# Fitting a nanobody to the surface of LoaP

The site considered here on LoaP, an antiterminator from an unclassified Paenibacillus, poses a problem of mixed chemistry. Tyrosine rings and aliphatic side chains lie among charged residues, so a binder must cover nonpolar surface without stranding charges away from water or a partner.

Target sequence: MNWYVIYVQTGYEEIVQRYIKYKYQGEYTTLTPKRMLFEKRDGKYVSVIRKMFPGYVFIQYNMDNYSYHLINDLPKVRKILCNGLDFIHVDADEMNPILDLLDTNGIIGDSAAKMNAATTEFISGPLKGREHLICKINKHTRRAKIRLELLGETKMIDLGFKLDGML

Starting nanobody (VHH) sequence: QVQLQESGGGLVQPGGSLRLSCAASGRISSDDLMSWFRQAPGKEREFVAVAGGGGDKSFYADSVQGRFTVSRDDAKNTVYLQMNSLKPEDTAVYYCAIFKKESDDPSKFYWGQGTQVTVSA

Structure prediction before any mutation:
Amino acid sequence: MNWYVIYVQTGYEEIVQRYIKYKYQGEYTTLTPKRMLFEKRDGKYVSVIRKMFPGYVFIQYNMDNYSYHLINDLPKVRKILCNGLDFIHVDADEMNPILDLLDTNGIIGDSAAKMNAATTEFISGPLKGREHLICKINKHTRRAKIRLELLGETKMIDLGFKLDGML
Amino acid sequence: QVQLQESGGGLVQPGGSLRLSCAASGRISSDDLMSWFRQAPGKEREFVAVAGGGGDKSFYADSVQGRFTVSRDDAKNTVYLQMNSLKPEDTAVYYCAIFKKESDDPSKFYWGQGTQVTVSA
Repeated sequence: MNWYVIYVQTGYEEIVQRYIKYKYQGEYTTLTPKRMLFEKRDGKYVSVIRKMFPGYVFIQYNMDNYSYHLINDLPKVRKILCNGLDFIHVDADEMNPILDLLDTNGIIGDSAAKMNAATTEFISGPLKGREHLICKINKHTRRAKIRLELLGETKMIDLGFKLDGML
Repeated sequence: QVQLQESGGGLVQPGGSLRLSCAASGRISSDDLMSWFRQAPGKEREFVAVAGGGGDKSFYADSVQGRFTVSRDDAKNTVYLQMNSLKPEDTAVYYCAIFKKESDDPSKFYWGQGTQVTVSA
């Protein structure tokens, strides 16, 4: 069963997921991938959850013209990508790395790292064993930038990590 | 936190009409979506209608298209559902819901307590 992207007006991803759930009863799986980060608010660091792909709702379904039109007519939906009569799905080589990073709630949690001046080593969390995805580490902001492919485009996504000791 | 209170439910004969109202606590922005859902006994809750804000088009479930009209009054923080040509199949508890675009709540979605609509001879 293939994955597709529903392009929605930014900020309305969750309500579109809810309209699909309540209108179409049970045959669809939807996902809005998210990641945990630390952000400074009012002088304090807080843990926050941010969308990985604002404006995107992922749907797993055997897409046909009827369901395409039903989803396309929902409020705040802009489009589902297609090429003529063919619906454009997300390749498994693109979707699987995203799914592998997510927990059961659809969230990429924080990783833990040990570091010194020259080296960062991930000891737990989603980035442990997936360091091949990382293209840049910002030790100051505790962010690892990963490279993913989605619908033929490169996406650069920051993931959070915490320091859990020295090397 | 938004609290919602529905009113206007009741017993009506087939072909009759009812008007539901739902008042929300606090300010409702034109970016927010105000919706109606319903749940019949033994069934899953289903979408009925959403009132668009800021000039957006309203949207209806196929089963009620042409019979129900949703509207909103943002100055009163209220959404309405005018139900005409009621059928026994419309019997359900009707729920008001609001989606707050600007909310720290992960769901961003708030439910009312519901109001009973019964359509029978």

All structures and binding outcomes here are computed predictions, not measurements. Each round edits the template, meaning the best design so far. Residues are numbered sequentially along each chain, not by an antibody scheme.

## Round 1: L33P, K101F, K108S

Binder L33, in CDR1, rests against target Y12, I15, Y19 and K76. In CDR3, K101 meets target G11 and Y12, and K108 meets target E14, near K51. The edits bring a large predicted loss, and no reliable pose remains. Proline may distort CDR1, though its effect cannot be separated from that of losing two lysines.

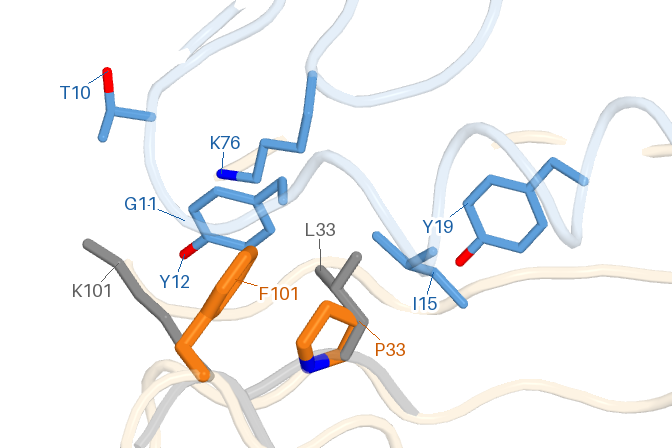
K101F and L33P overlaid on the earlier pose near target Y12, I15 and Y19, with old side chains gray, new ones orange and target residues blue. Throughout, dashed lines are the polar contacts of just the one model drawn; the text counts only contacts that most of the models share.

## Round 2: D31M, F99M, K101T

Binder D31 makes a backbone hydrogen bond with target Y12, a residue that binder F99 and K101 also touch. The variant scores below the template and cannot be placed with confidence. Disturbing three neighbours of one tyrosine may be the cause.

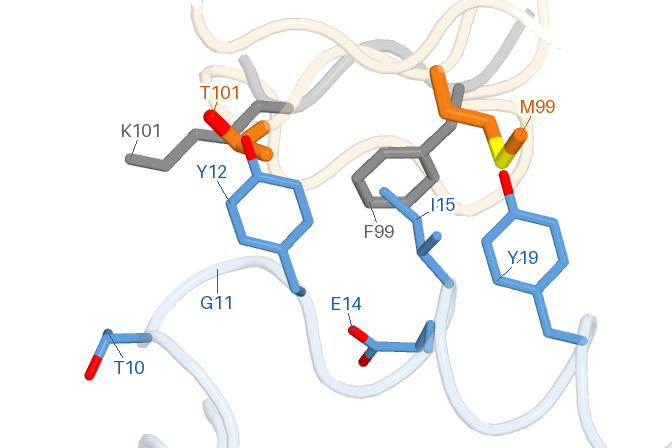
F99M and K101T near target G11, Y12 and I15.

## Round 3: F99L

This time only CDR3 residue F99 changes, giving up a ring that lies against target Y12 and I15. Predicted affinity falls, and the pose becomes uncertain. Leucine is also nonpolar, which suggests that the ring's size or flat shape matters.

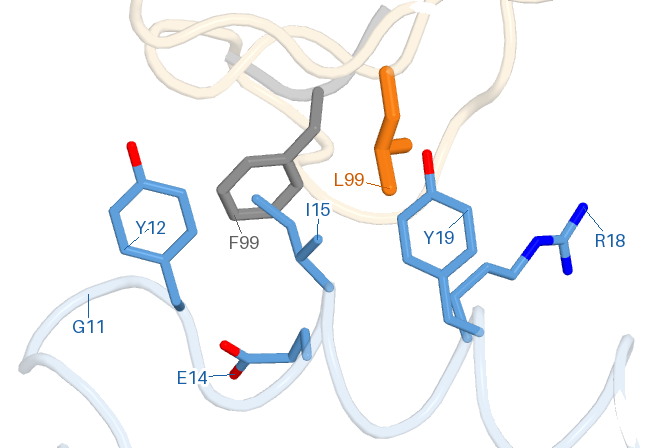
F99L near target Y12, I15 and Y19.

## Round 4: L33F

Phenylalanine replaces the binder leucine seated among target Y12, I15, Y19 and K76. The result is a poorer predicted binder with no settled pose. A larger, rigid ring probably fits this space less well than a branched chain.

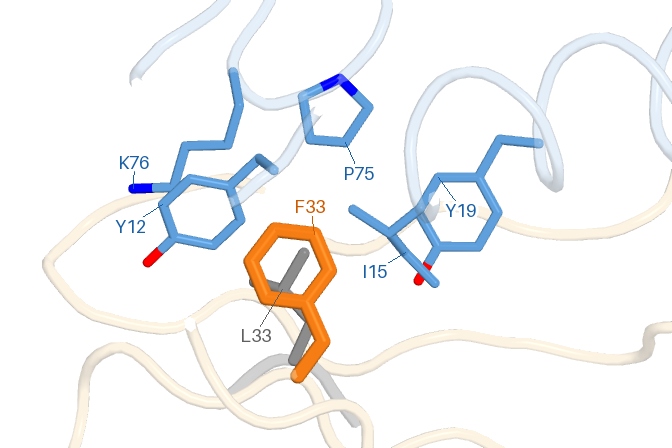
L33F among target Y12, I15, Y19 and K76.

## Round 5: S35Y

Binder S35, in CDR1, only grazes target Y19. With tyrosine here, the design is far inferior by the score and lacks a dependable pose. Light contact need not imply spare room, and the added ring may crowd the target helix.

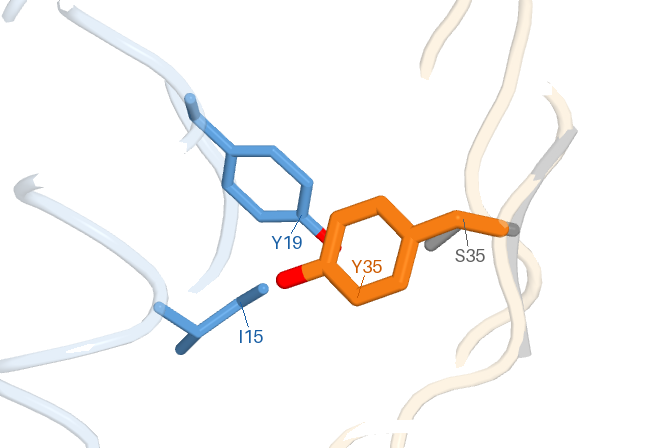
S35Y overlaid on the earlier pose beside target I15 and Y19.

## Round 6: F109E

CDR3 residue F109, which leans on target I15 and R18, becomes glutamate. The edit yields a predicted gain and enters the template. E109 still lies along target R18 and now forms a salt bridge with it, so charge pairing appears to suit this arginine better than a ring does. Elsewhere, binder F99 trades target Y12 for Y19, and binder E102 gains a backbone hydrogen bond with target G11.

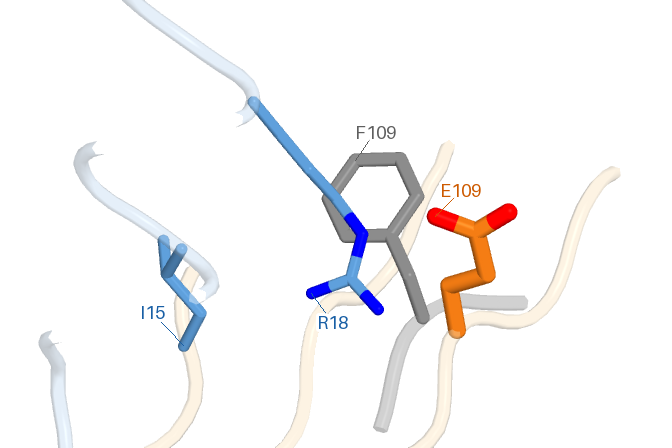
F109E beside target I15 and R18.

## Round 7: L33E, V50Y, E102W

Binder L33 and V50 both touch target Y19. Binder E102 bonds to the backbone of target G11 and pairs with K51, but sits near the target's acidic E13 and E14. Predicted affinity falls sharply, leaving no trustworthy pose. Burying a charge at position 33 or adding two bulky rings could each be responsible.

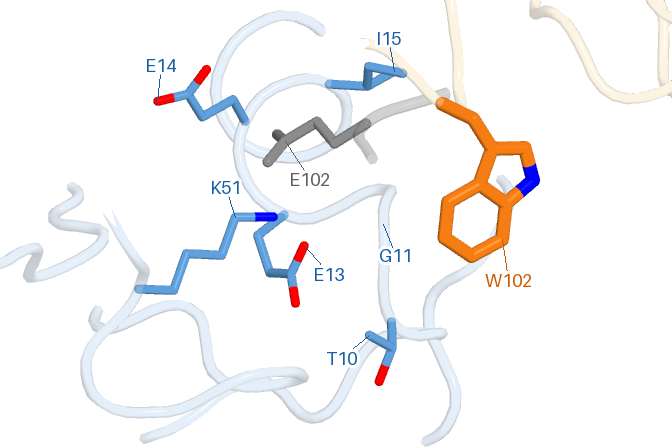
E102W overlaid on the earlier pose near target G11, E13, E14 and K51.

## Round 8: E102I

Isoleucine removes the binder carboxylate that attracts target K51 and repels target E13 and E14. This variant scores far below the template, with its placement unresolved. In the present arrangement of CDR3, a branched nonpolar residue may be ill suited to such charged surroundings.

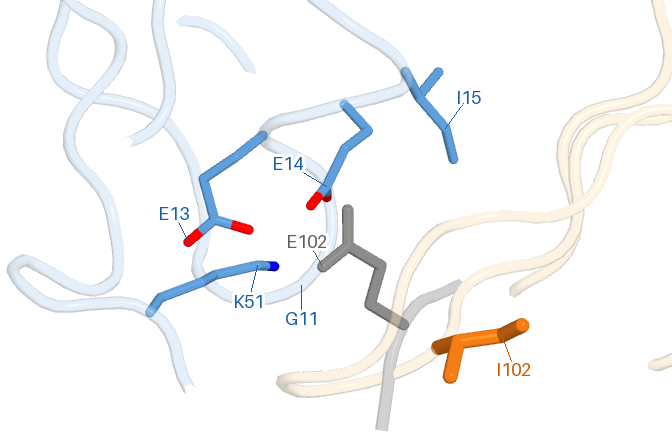
E102I near target G11, E13, E14 and K51.

## Round 9: S107T

Binder S107 hydrogen bonds to target R18, and threonine keeps its hydroxyl while adding a methyl group. The outcome is a predicted loss. T107 makes no lasting contact with the target, although framework R45 now reaches target Y22. The methyl may turn the hydroxyl away from its partner.

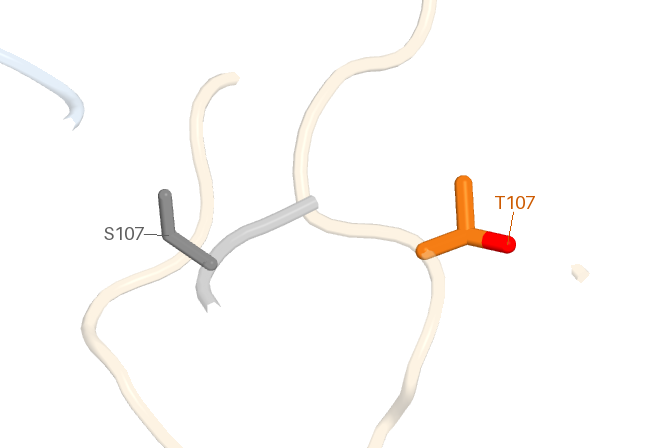
S107T with the old binder overlaid on the new pose and no target residue near enough to draw.

## Round 10: E102S

Serine replaces binder E102, which sits by target G11, E13, E14 and K51. Predicted affinity rises greatly, and the edit is carried forward. S102 keeps the backbone bond with target G11 and exchanges the K51 salt bridge for a backbone hydrogen bond. Framework R45 and F47 also gain contacts at target Y22. Serine probably relieves charge repulsion while remaining small and polar, as isoleucine does not.

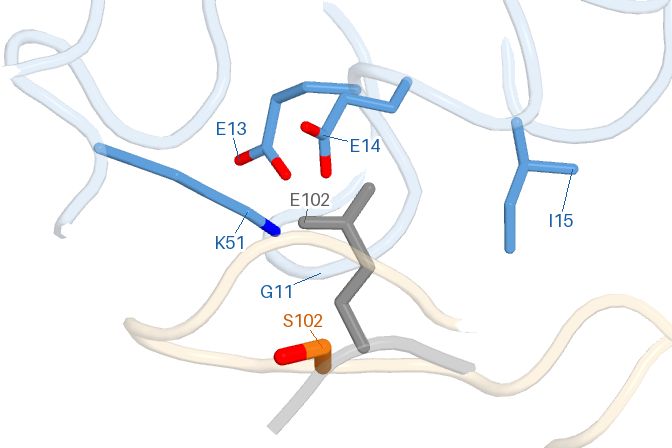
E102S beside target G11, E13, E14 and K51.

## Round 11: S102I, D104E, E109L

Binder S102 hydrogen bonds with target G11 and K51, while binder D104 and E109 form salt bridges with target R50 and R18, respectively. Changing all three gives a much poorer predicted binder without a credible pose. Leucine cannot pair with arginine's charge, a plausible cost, but no edit is tested alone.

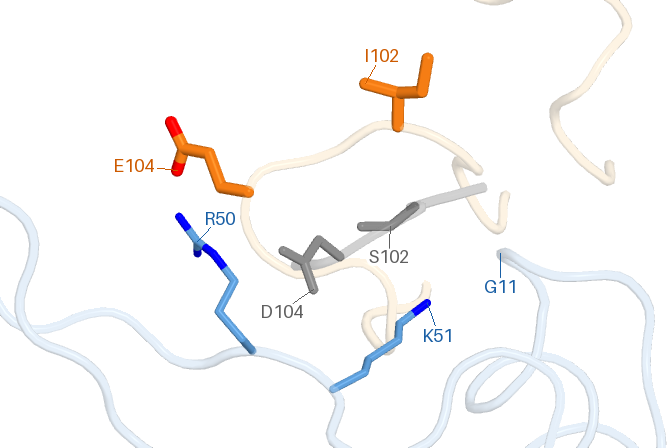
S102I and D104E overlaid on the earlier pose near target G11, R50 and K51.

## Round 12: F99Y, S102I, P106Y

Binder F99 now touches target I15, R18 and Y19. Binder S102 bonds with target G11 and K51, and binder P106 rests on target K34 and I49. The combination is superior by the score, and all three edits join the template.

The pose shifts. Y99 lies against target Y12 and I15, while I102 and Y106 make no persistent target contact. Binder D31 gains a salt bridge with target K76 and binder L33 regains target I15, although binder S35 and F37 release target Y19. Isoleucine, present in large predicted losses in rounds 8 and 11, may be tolerated because position 102 no longer engages the charged patch.

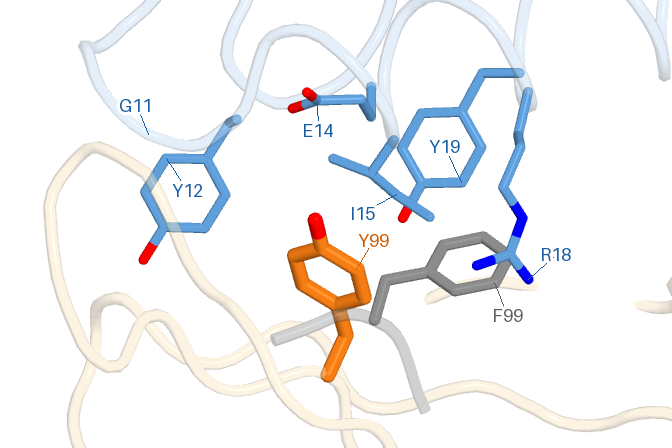
F99Y near target Y12, I15, R18 and Y19.

## Round 13: L33Y, K57V, F59M

Binder L33 again contacts target Y12, I15, Y19 and K76. In CDR2, K57 pairs with target D73, and F59 spans target Y19, Y22, K23, L74 and P75. A large predicted loss follows, with no convincing pose. Crowding at 33, a missing charge at 57 and a missing ring at 59 may all contribute.

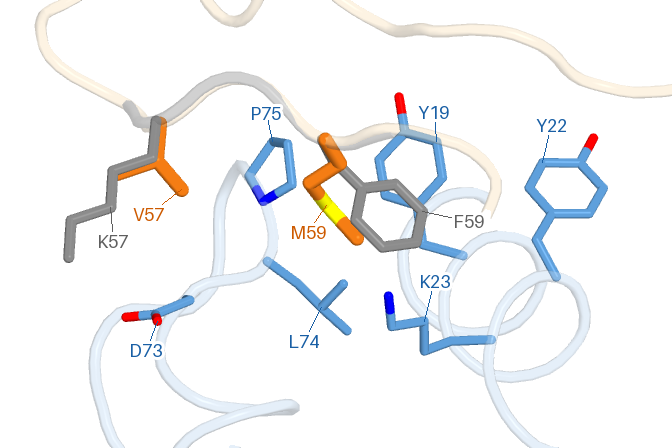
F59M and K57V overlaid on the earlier pose near target Y22, K23 and D73.

## Round 14: Y99F

This reversion removes only the hydroxyl from binder Y99, whose ring meets target Y12 and I15. The design scores below the template. F99 touches the same two residues, while binder D105 loses its salt bridge with target R50. The hydroxyl thus appears useful in this template, perhaps by positioning CDR3, though its local contacts do not explain why.

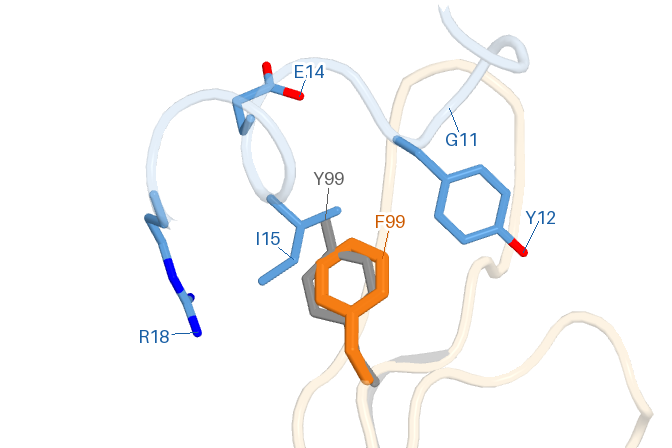
Y99F beside target Y12 and I15.

## Round 15: D31S, G53D, D104Y

Binder D31 forms a salt bridge with target K76, which binder G53 only brushes, and binder D104 contacts target T10 and K51. Predicted affinity falls steeply. S31 keeps the bond to target Y12 but loses K76, D53 takes over that salt bridge, and Y104 retains the old contacts. These modest changes do not account for so large a loss.

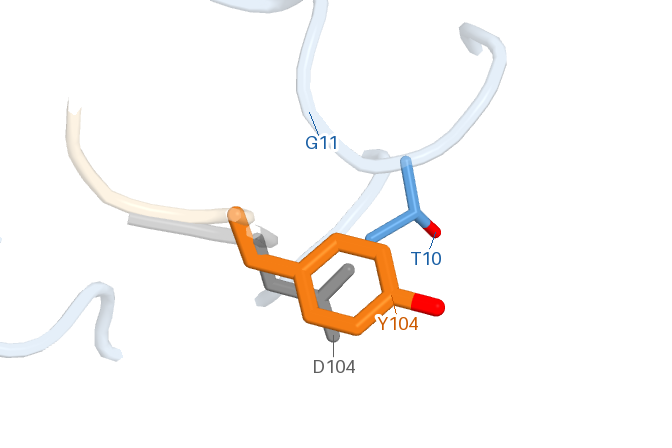
D104Y beside target T10 and G11.

## Round 16: K101N

Binder K101 lies over target G11 and Y12 and hydrogen bonds to the backbone of target T10. Asparagine scores about level with the template and is not adopted. It keeps the packing and bonds to the backbone of target G11 instead, suggesting that the positive charge is dispensable.

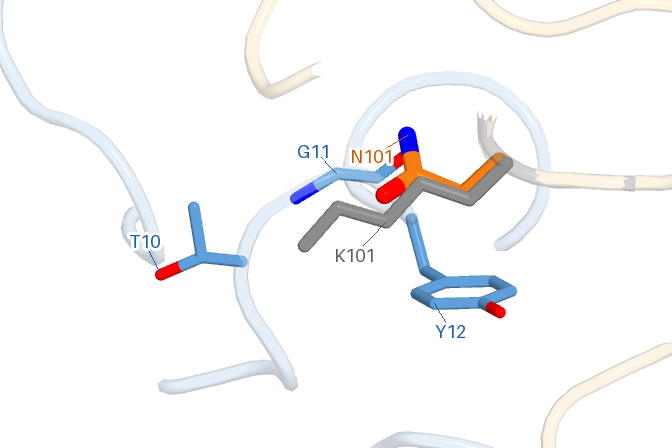
K101N near target T10, G11 and Y12.

## Round 17: K57R

Arginine replaces the binder lysine paired with target D73. Predicted affinity is essentially unchanged, so the template stands. R57 keeps the salt bridge and adds some packing against the aspartate, so either cation seems adequate.

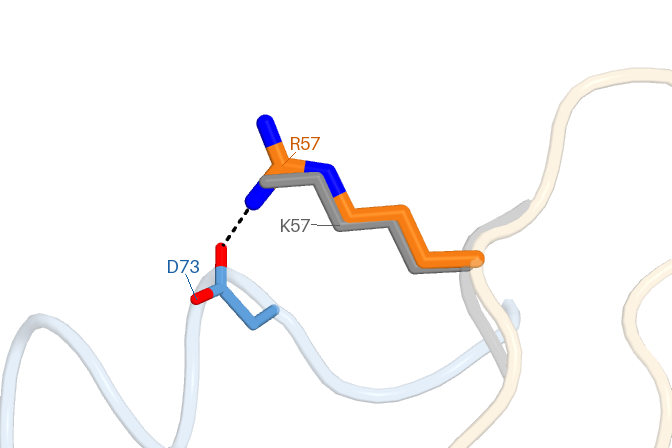
K57R beside target D73.

## Round 18: D56N

Binder D56 touches target P75 and K76, engaging both the charge and the backbone of that lysine. Its neutral counterpart brings no clear predicted gain or loss, and the template is retained. N56 loses the salt bridge but keeps the hydrogen bond and the contact with target P75, implying that this charge pair adds little.

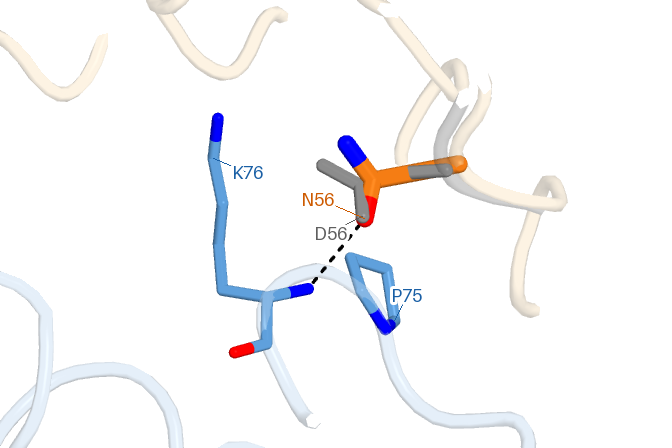
D56N beside target P75 and K76.

## The design with F99Y, E102I, P106Y and F109E

The best design overall comes from round 12. It is a far better predicted binder than the starting nanobody, and its interface is modelled with confidence.

Final sequence: QVQLQESGGGLVQPGGSLRLSCAASGRISSDDLMSWFRQAPGKEREFVAVAGGGGDKSFYADSVQGRFTVSRDDAKNTVYLQMNSLKPEDTAVYYCAIYKKISDDYSKEYWGQGTQVTVSA

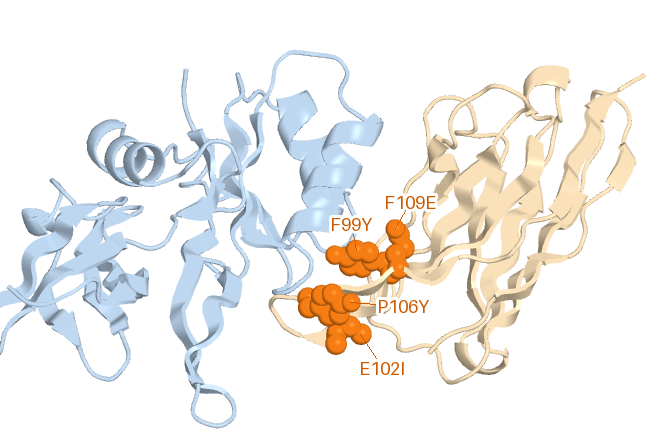
The final complex, with the target pale blue, the binder pale orange and side chains that differ from the start as orange spheres.

## What the predictions favor

The predictions favor a closely fitted nonpolar core over target Y12, I15, Y19 and Y22. On the binder, leucine is preferred at 33, and an aromatic ring at 99, with tyrosine ahead of phenylalanine in the final pose. Binder F37, F47, V50 and F59 complete this core, although none is tested alone.

Around the core, an acid at binder position 109 suits target R18. Binder D31, K57, D62 and D105 pair with target K76, D73, K23 and R50, respectively. Binder position 57 accepts lysine or arginine, while 56 and 101 each accept a neutral amide that still bonds to the target backbone.

The predictions argue against extra bulk at binder positions 33 and 35, and against losing the ring at 99. While binder position 102 faces target E13 and E14, small polar serine is favored over an acid or a large nonpolar residue. Isoleucine is tolerated there only in the shifted pose, so a preference found in one pose needs retesting when the binder moves.